Swapping side chains on a minibinder for a TatD family hydrolase

The target is a TatD family hydrolase from Desulfosarcina.

Target sequence: MKSILDSHVHLDLILRHHPHRLQWLKENSCAVVSWSYFEGVESVAQLEASLQAKADCIRTLTAAGLNCHYLAGIHPRSMPPDLKPSQIGPILEPFIDDPACLGIGEIGLETGDAREREVFVAQLEIGRRLLKRRKRIGVHTPRSDKRRITAVILEILDRFPELRPGLVVDHCTVETIGAVLEAGFWAGVTLSPAKTAWPEMTRIVSIHADQVDRIMCNTDSGSMFFEDAVRCRHRDDLPEALREKLFYLNASTFFNLN

Starting binder sequence: MIIIKNYDDFKKFVKSLNEEQSTALARLAKKYSDKYPKDFSKEPIRIKFFEDLEKEFGSEYVKVSDEFIKSEKNFKKFKDFLFI

Backbone model:
Amino acid sequence: MKSILDSHVHLDLILRHHPHRLQWLKENSCAVVSWSYFEGVESVAQLEASLQAKADCIRTLTAAGLNCHYLAGIHPRSMPPDLKPSQIGPILEPFIDDPACLGIGEIGLETGDAREREVFVAQLEIGRRLLKRRKRIGVHTPRSDKRRITAVILEILDRFPELRPGLVVDHCTVETIGAVLEAGFWAGVTLSPAKTAWPEMTRIVSIHADQVDRIMCNTDSGSMFFEDAVRCRHRDDLPEALREKLFYLNASTFFNLN
Amino acid sequence: MIIIKNYDDFKKFVKSLNEEQSTALARLAKKYSDKYPKDFSKEPIRIKFFEDLEKEFGSEYVKVSDEFIKSEKNFKKFKDFLFI
Repeated sequence: MKSILDSHVHLDLILRHHPHRLQWLKENSCAVVSWSYFEGVESVAQLEASLQAKADCIRTLTAAGLNCHYLAGIHPRSMPPDLKPSQIGPILEPFIDDPACLGIGEIGLETGDAREREVFVAQLEIGRRLLKRRKRIGVHTPRSDKRRITAVILEILDRFPELRPGLVVDHCTVETIGAVLEAGFWAGVTLSPAKTAWPEMTRIVSIHADQVDRIMCNTDSGSMFFEDAVRCRHRDDLPEALREKLFYLNASTFFNLN
Repeated sequence: MIIIKNYDDFKKFVKSLNEEQSTALARLAKKYSDKYPKDFSKEPIRIKFFEDLEKEFGSEYVKVSDEFIKSEKNFKKFKDFLFI
């Protein structure tokens, strides 16, 4: 059985909407990293409860034999209206000490407004202090206006050059991944019918062959469940060594799971 | 027949889909998002999208209420659900 690490899912949403898929993940030797996103977060208290429920979900599923870990963070679409930047450290700190928590995520920008930038920077500052603890950072890029907003994200990240070995910019496409790799960051590509198709992925690796060791793949499964990490791991139109890197080794190295 | 009147009904509809049907829904949403990057949330495009959704899955199996289609709030939740 080939090892697979789906580097970006929402496991609490998979449990809620597709519980039969948890056994499917185990049967396919598919480990997961669950990034934090919560819908309808109306207060800091609700955000804290949602983060705790996610941590509890990971603990319960680990005890049930699933190979799973998580990132704790405040997604740009999960910012409660009463959130102050000074609260972010205390909100995230309890989860950072959890051995199942690999770091901070899903953070980033959706529209790029001032409030999103303030919360994004606050979480980058926390992640900067956590690099010595081998904790990582997972960054979202939005579907809307992706090229422009990815450029804004990279402009902000230029202030944090020490984060390069421990930060992945996800949802990259053929149009955005070059800039991410040139800036020195790790890049994530989400393979699913809703995001990047396999032919685009093969084009990405052809163009960026010399930087492929910093590229990892995922499905972003959660509300919808996609089999692409397992299915594409077993395709024969890329060399095995390359498929092992894209679907297992690179993410395993990045998240310190070897 | 599943009648989608609100966001909870939509979530039940998605939960009922097999993999092929889920792929079809994701592809339809991506097609509209790519074709109408600024206008997908606008009412004329929402109407067209949900008409295509009913055709894709069969109007004898799913119907989307006018109430759901006209609600910008429900559509935002729908979009956020599909495009995490």

All structures and binding outcomes here come from prediction, and none has been measured.

1. What does K15Y+E19Q do to the starting binder? Predicted binding is essentially unchanged. In helix 1, Tyr15 hydrogen-bonds to the target's His17, which Lys15 only grazed, but the binder's Phe81 loses its contact with that histidine. In helix 2, Gln19 removes a negative charge beside the target's Glu227 and hydrogen-bonds to its Arg21. Gains and losses may cancel, and the starting binder remains the parent sequence.

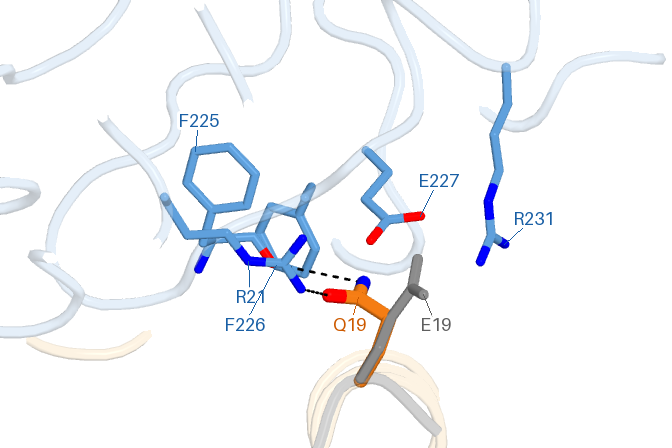
E19Q near the target's Arg21 and Glu227, with the old side chain in gray, the new one in orange and target residues in blue. In every panel, a dashed line is a polar contact in that particular model; the text counts only contacts that most of the models share.

2. How does F81A, in helix 5, fare? Predicted binding is reduced. Phe81 lies against the target's His17 and Ser223, with a backbone hydrogen bond to the serine, whereas alanine only brushes Glu39 and Ser223. The binder's Phe83 and Ile84 also lose contacts, suggesting that the ring helps position the tail. The swap is dropped.

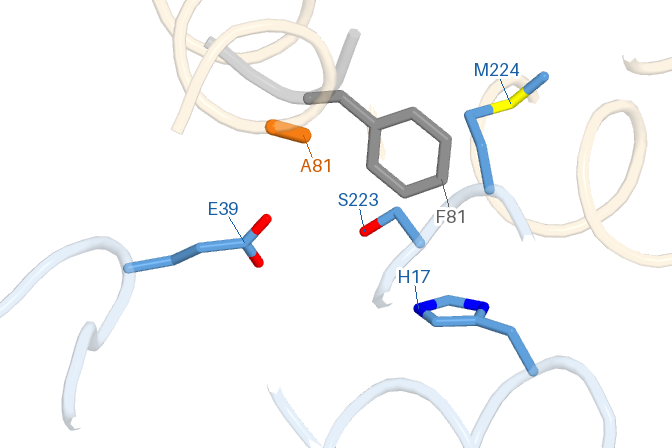
F81A with the target's His17, Glu39, Ser223 and Met224.

3. What if two charges in helix 2 are reversed by E19K+K30E? Predicted binding is sharply reduced, and the design is discarded. The binder can no longer be placed reliably, so there are no new contacts to read. Lys19 should in principle suit the target's Glu227, which casts suspicion on the loss of Lys30 from beside the target's Ala194 and Lys195, but the swaps are not separated.

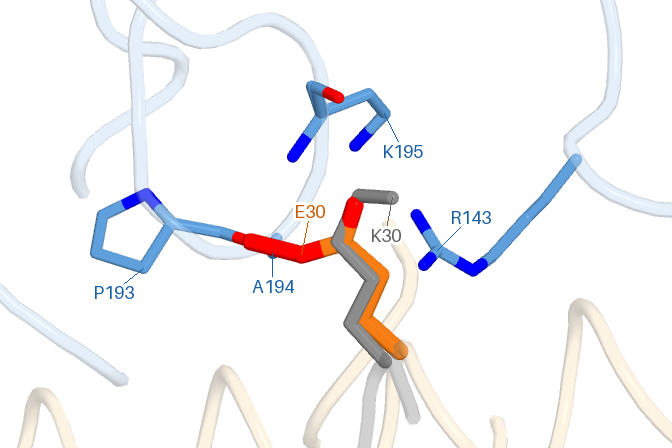
K30E with the target's Arg143, Pro193, Ala194 and Lys195.

4. Does K79I, in helix 5, make a difference? Predicted binding is improved, and this design becomes the parent sequence. Lys79 has no lasting target contact, and isoleucine only skims the target's Arg143. Elsewhere, the binder's Lys30 and Pro37 gain hydrogen bonds to the backbones of the target's Lys195 and Asp145, respectively, while its Ser33 loses one to Arg143. The benefit may be indirect, through better seating or less positive charge near that arginine.

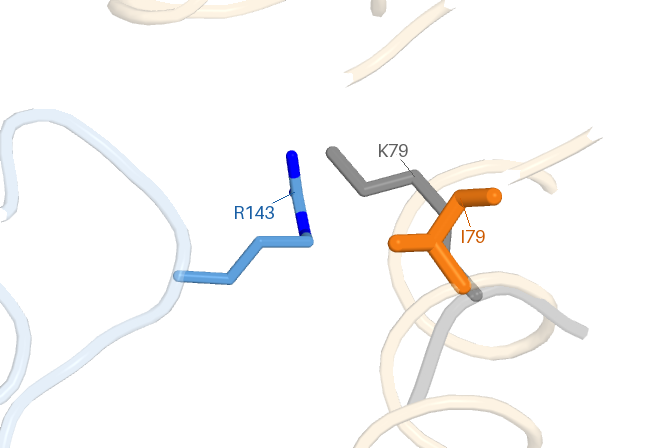
K79I beside the target's Arg143.

5. What follows from K30M? Predicted binding is greatly reduced, so Lys30 stays. Methionine lies against the target's Pro193 and Ala194, but has no amino group to keep the hydrogen bond to the backbone of its Lys195. The binder's Ala26, Ser33 and Pro37 lose contacts too. A side chain of similar length appears insufficient without the charged tip.

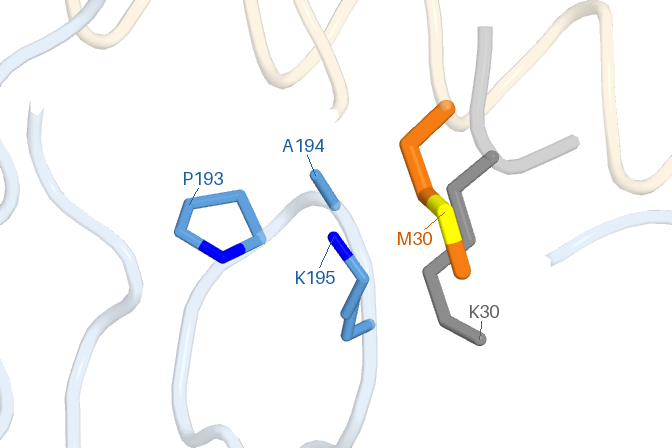
K30M with the target's Pro193, Ala194 and Lys195.

6. How does the binder's last residue respond to I84Y? Predicted binding is reduced, and isoleucine is kept. Ile84 rests against the target's His10 and Tyr37. Tyrosine retains these, reaches Leu13 and Asp220, and hydrogen-bonds to the backbone of Gly222 and Ser223. However, the binder's Phe83 loses its backbone hydrogen bond to the target's Arg77. The larger ring may displace the tail, at a cost its extra contacts do not repay.

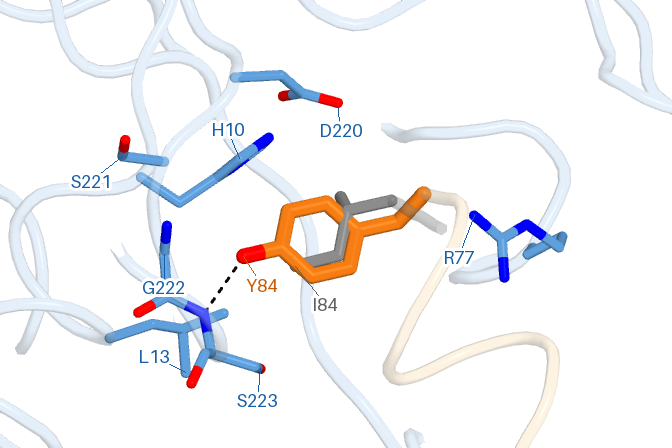
I84Y among the target's His10, Leu13, Asp220, Gly222 and Ser223.

7. And if position 30 takes a polar amide, in K30N? Predicted binding is reduced, though less than with methionine, and the parent sequence stands. Asparagine hydrogen-bonds to the target's Arg143 and to the backbone of Pro193 and Lys195. That may explain the milder loss, while the shortfall suggests that lysine's reach or positive charge matters as well.

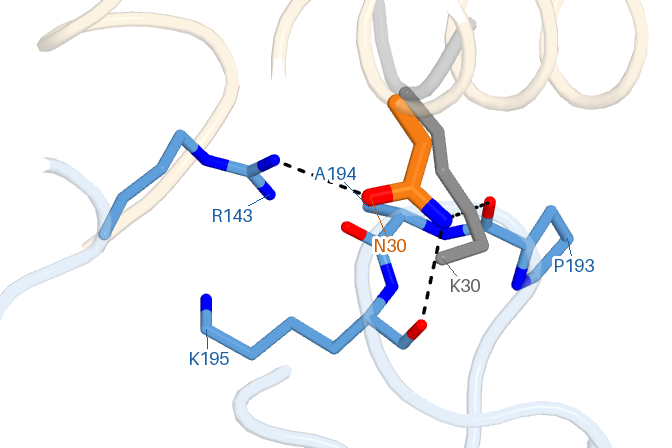
K30N with the target's Arg143, Pro193, Ala194 and Lys195.

8. What comes of K38T+F81T? The pair is set aside, as predicted binding is reduced. The binder's loop residue Lys38 gives up only faint contact with the target's Ser144 and Asp145. Thr81, like alanine before it, loses the target's His17 and the backbone hydrogen bond to Ser223. Losing the ring is the likelier cause, although K38T could contribute.

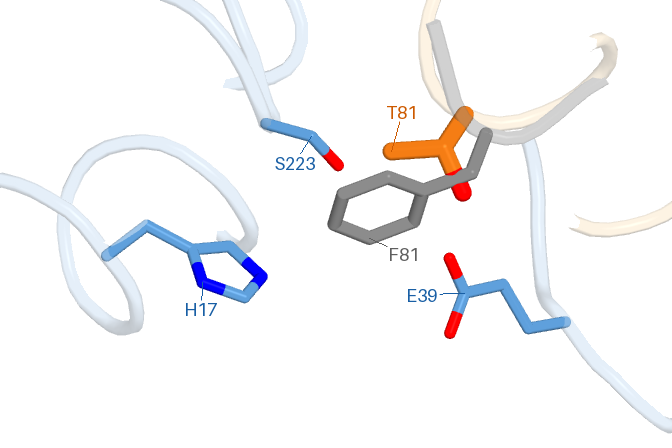
F81T with the target's His17, Glu39 and Ser223.

9. Where does I79V+F81I lead? Predicted binding is strongly reduced, and neither swap is kept. Val79 skims the target's Arg143 much as isoleucine does. Ile81 is hydrophobic, yet misses the target's His17 and only grazes Ser223, and the binder's Pro37 loses its bond to the target's Asp145. A branched side chain seems a poor substitute for the flat ring, though the valine may share the blame.

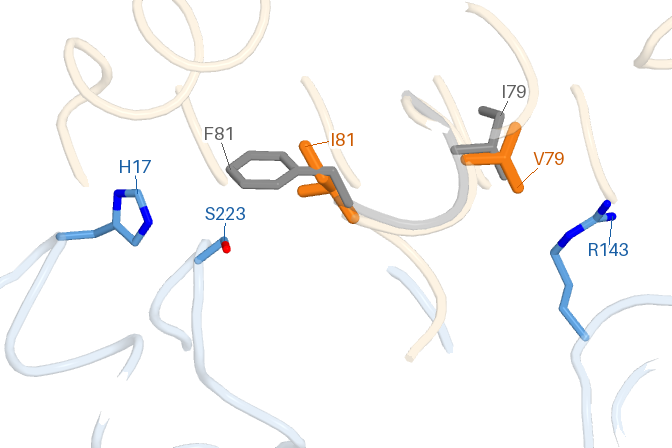
F81I and I79V with the target's His17, Arg143 and Ser223.

10. What about I79V+F83M? Predicted binding is about unchanged, so the parent sequence stays. Val79 now rests on the target's Arg143. Met83 preserves phenylalanine's contact with the target's Arg143 and Ala194, while its backbone hydrogen bonding moves from Arg77 to Arg143 and Lys195. A flexible hydrophobic residue can apparently serve here. Valine's being tolerated also points toward F81I as the main problem in design 9.

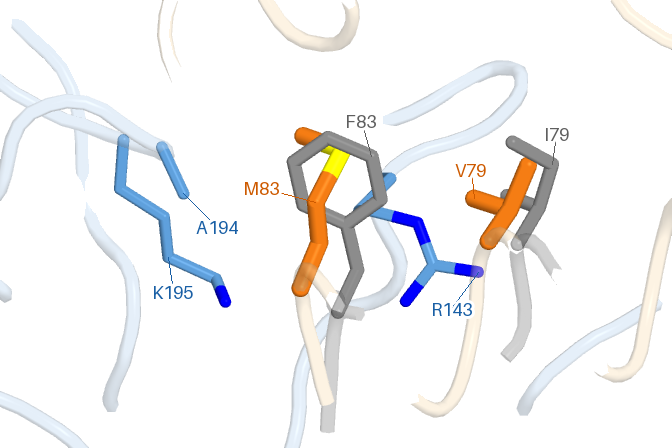
F83M and I79V with the target's Arg143, Ala194 and Lys195.

11. What happens when F83E+I84R puts charges on the tail? Predicted binding is severely reduced, and the design is abandoned. No dependable complex emerges. The hydrophobic side chains that met the target's Arg143, Ala194, His10 and Tyr37 are gone, and burying charges in their place is plausibly costly. Neither swap can be singled out.

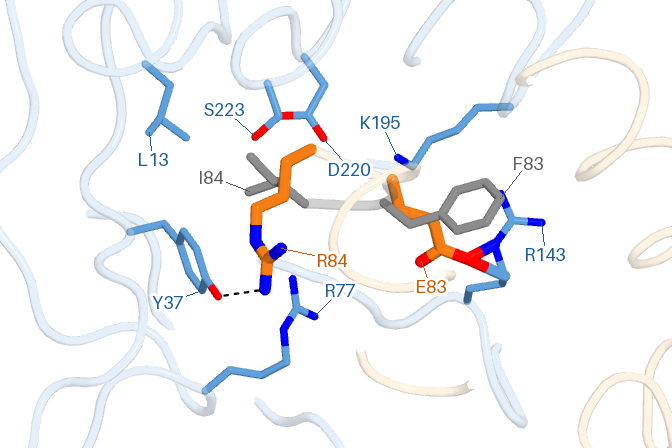
I84R and F83E with the target's Tyr37, Arg77, Arg143 and Lys195.

12. How does F83K+I84Y compare with the parent sequence? Predicted binding is again sharply reduced, with no trustworthy placement, and the pair is dropped. I84Y alone cost less, so Lys83 appears to add harm, at least in this combination. Its charge could be repelled by the target's Arg77 and Arg143.

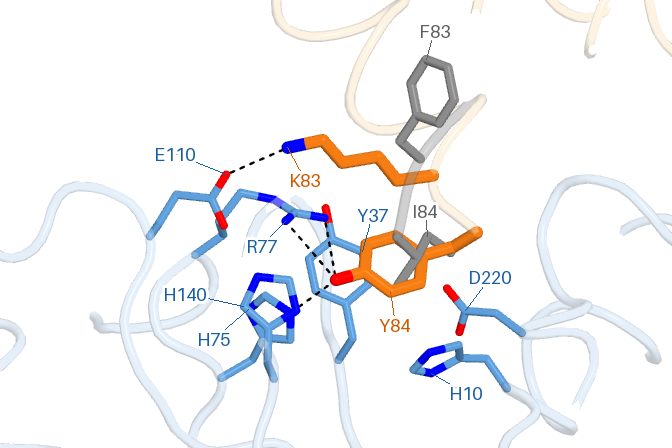
I84Y and F83K with the target's His10, Tyr37, Arg77 and His140.

13. What does a different ring do, in F81H? Predicted binding is reduced, so phenylalanine remains. Histidine keeps the contact and backbone hydrogen bond with the target's Ser223 and adds a bond to Glu39, but loses His17. Every replacement tried at position 81 gives up that contact, suggesting that a large nonpolar ring is what spans the site.

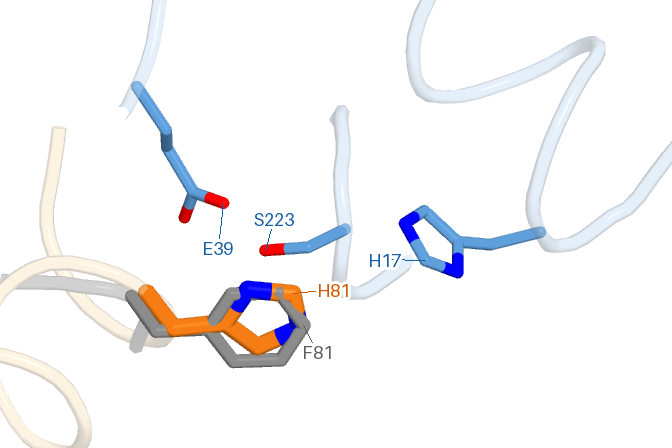
F81H with the target's His17, Glu39 and Ser223.

14. What is the effect of E19Y+S33N in helix 2? Predicted binding is improved, and both swaps enter the parent sequence. Tyr19 ends the charge conflict with the target's Glu227, hydrogen-bonds to its backbone and lies against Phe226. Asn33 touches the target's Arg143 more lightly than serine did, while the binder's Ile79 settles against it. Tyrosine looks the likelier source, though it is not tested alone. Since the design with Gln19 gained nothing, the ring may matter beyond charge removal.

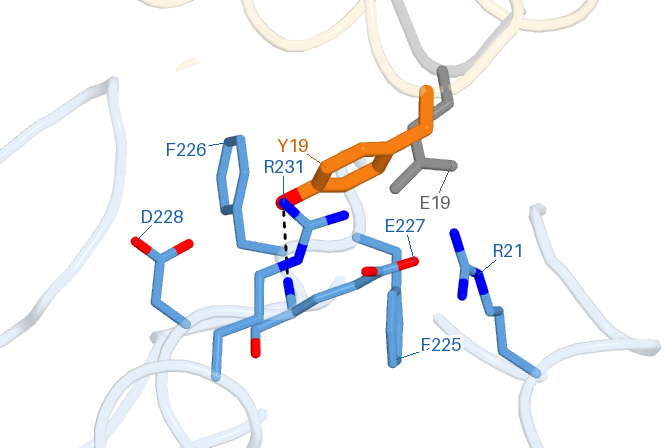
E19Y with the target's Arg21, Phe226 and Glu227.

15. How does helix 2 take T23V+A26G? Predicted binding is improved, making this the parent sequence. Val23 keeps threonine's contact with the target's Pro193, offering a methyl in place of a hydroxyl. Gly26 gives up most of alanine's contact with the target's Pro193, Ala194 and Phe226. The binder's Leu25, Lys30 and Lys11 newly reach the target's Met224, Pro193 and Glu39, respectively. The helix may sit closer, but the credit belongs to the pair.

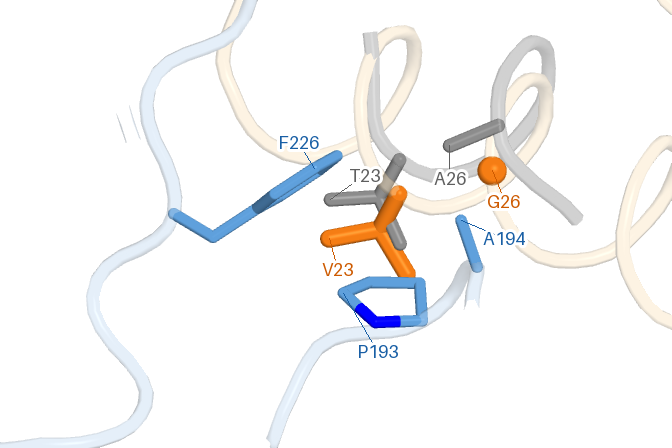
A26G and T23V with the target's Pro193, Ala194 and Phe226.

16. Does L82M+I84V shift the balance? Predicted binding is effectively unchanged, and the swaps are not adopted. Met82 meets the target's Met224 as leucine does. Val84 still rests against the target's His10 and Tyr37, its backbone bonding to Lys195 instead of Arg77 and His140. Modest changes among nonpolar side chains seem tolerated here.

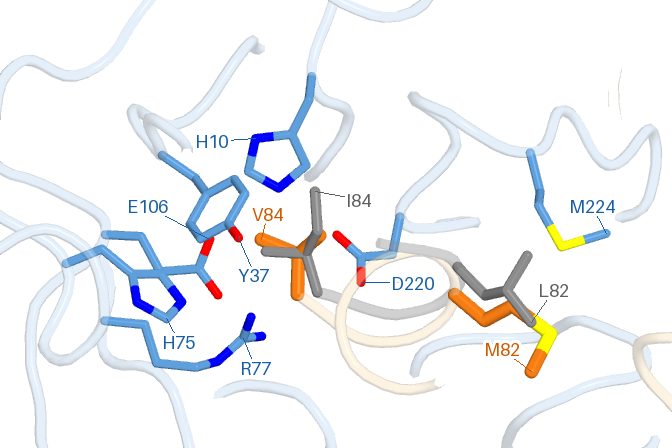
I84V and L82M with the target's His10, Tyr37 and Met224.

17. What does D80N do in helix 5? It leaves predicted binding roughly unchanged, and the parent sequence is retained. Asp80 forms a salt bridge with the target's Arg77 but also sits near its Glu110. Asparagine keeps a hydrogen bond to Arg77 without that charge conflict, so lost attraction and relieved repulsion may balance.

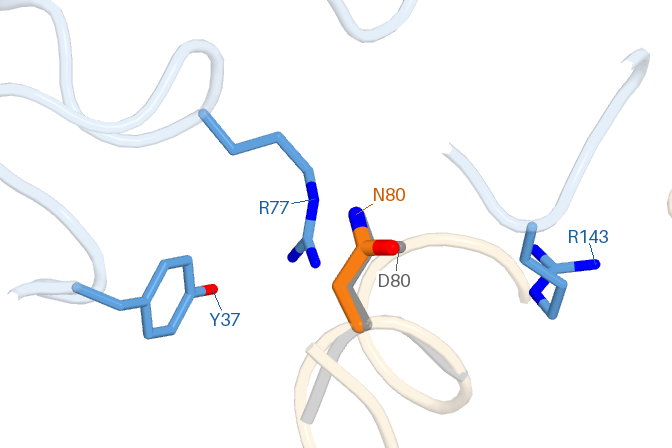
D80N with the target's Tyr37, Arg77 and Arg143.

The best design overall is design 15, which carries E19Y+T23V+A26G+S33N+K79I. Its interface is modelled with confidence, and its predicted binding is greatly improved over the starting binder.

Final binder sequence: MIIIKNYDDFKKFVKSLNYEQSVALGRLAKKYNDKYPKDFSKEPIRIKFFEDLEKEFGSEYVKVSDEFIKSEKNFKKFIDFLFI

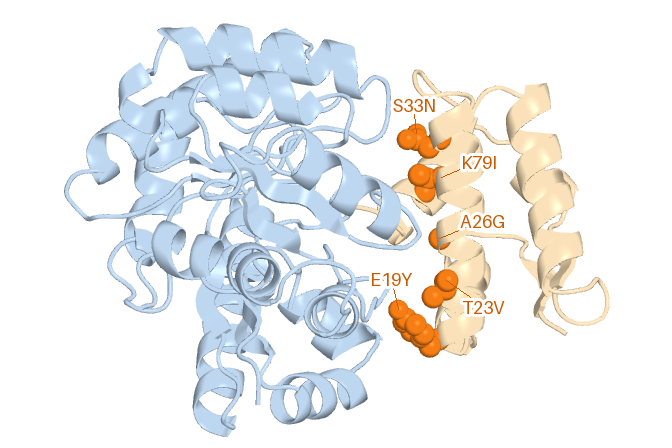
The final complex, with the target in pale blue, the binder in pale orange and side chains that differ from the start as orange spheres.

The predictions favor a binder that meets this target mainly through helix 2, the end of helix 5 and the tail. Position 30 prefers lysine, which in the final model hydrogen-bonds to the backbone of the target's Lys195 and forms a salt bridge with Glu200. Position 81 prefers phenylalanine, spanning the target's His17 and Ser223. Around it, the models favor nonpolar residues: leucine or methionine at 82 against the target's Met224, phenylalanine or methionine at 83 against Ala194, and isoleucine or valine at 84 against His10 and Tyr37.

Near the target's Arg143, isoleucine at binder position 79 is preferred to lysine, while position 80 accepts aspartate or asparagine facing Arg77. Tyr19 with Asn33, and Val23 with Gly26, are favored as pairs, placing a ring by the target's Phe226 and compact residues by its Pro193.

The predictions argue against replacing the binder's Lys30 or Phe81, enlarging position 84 to tyrosine, or putting charged side chains at the end of the tail. Extra hydrogen bonds did not make up for losing a well-fitting side chain.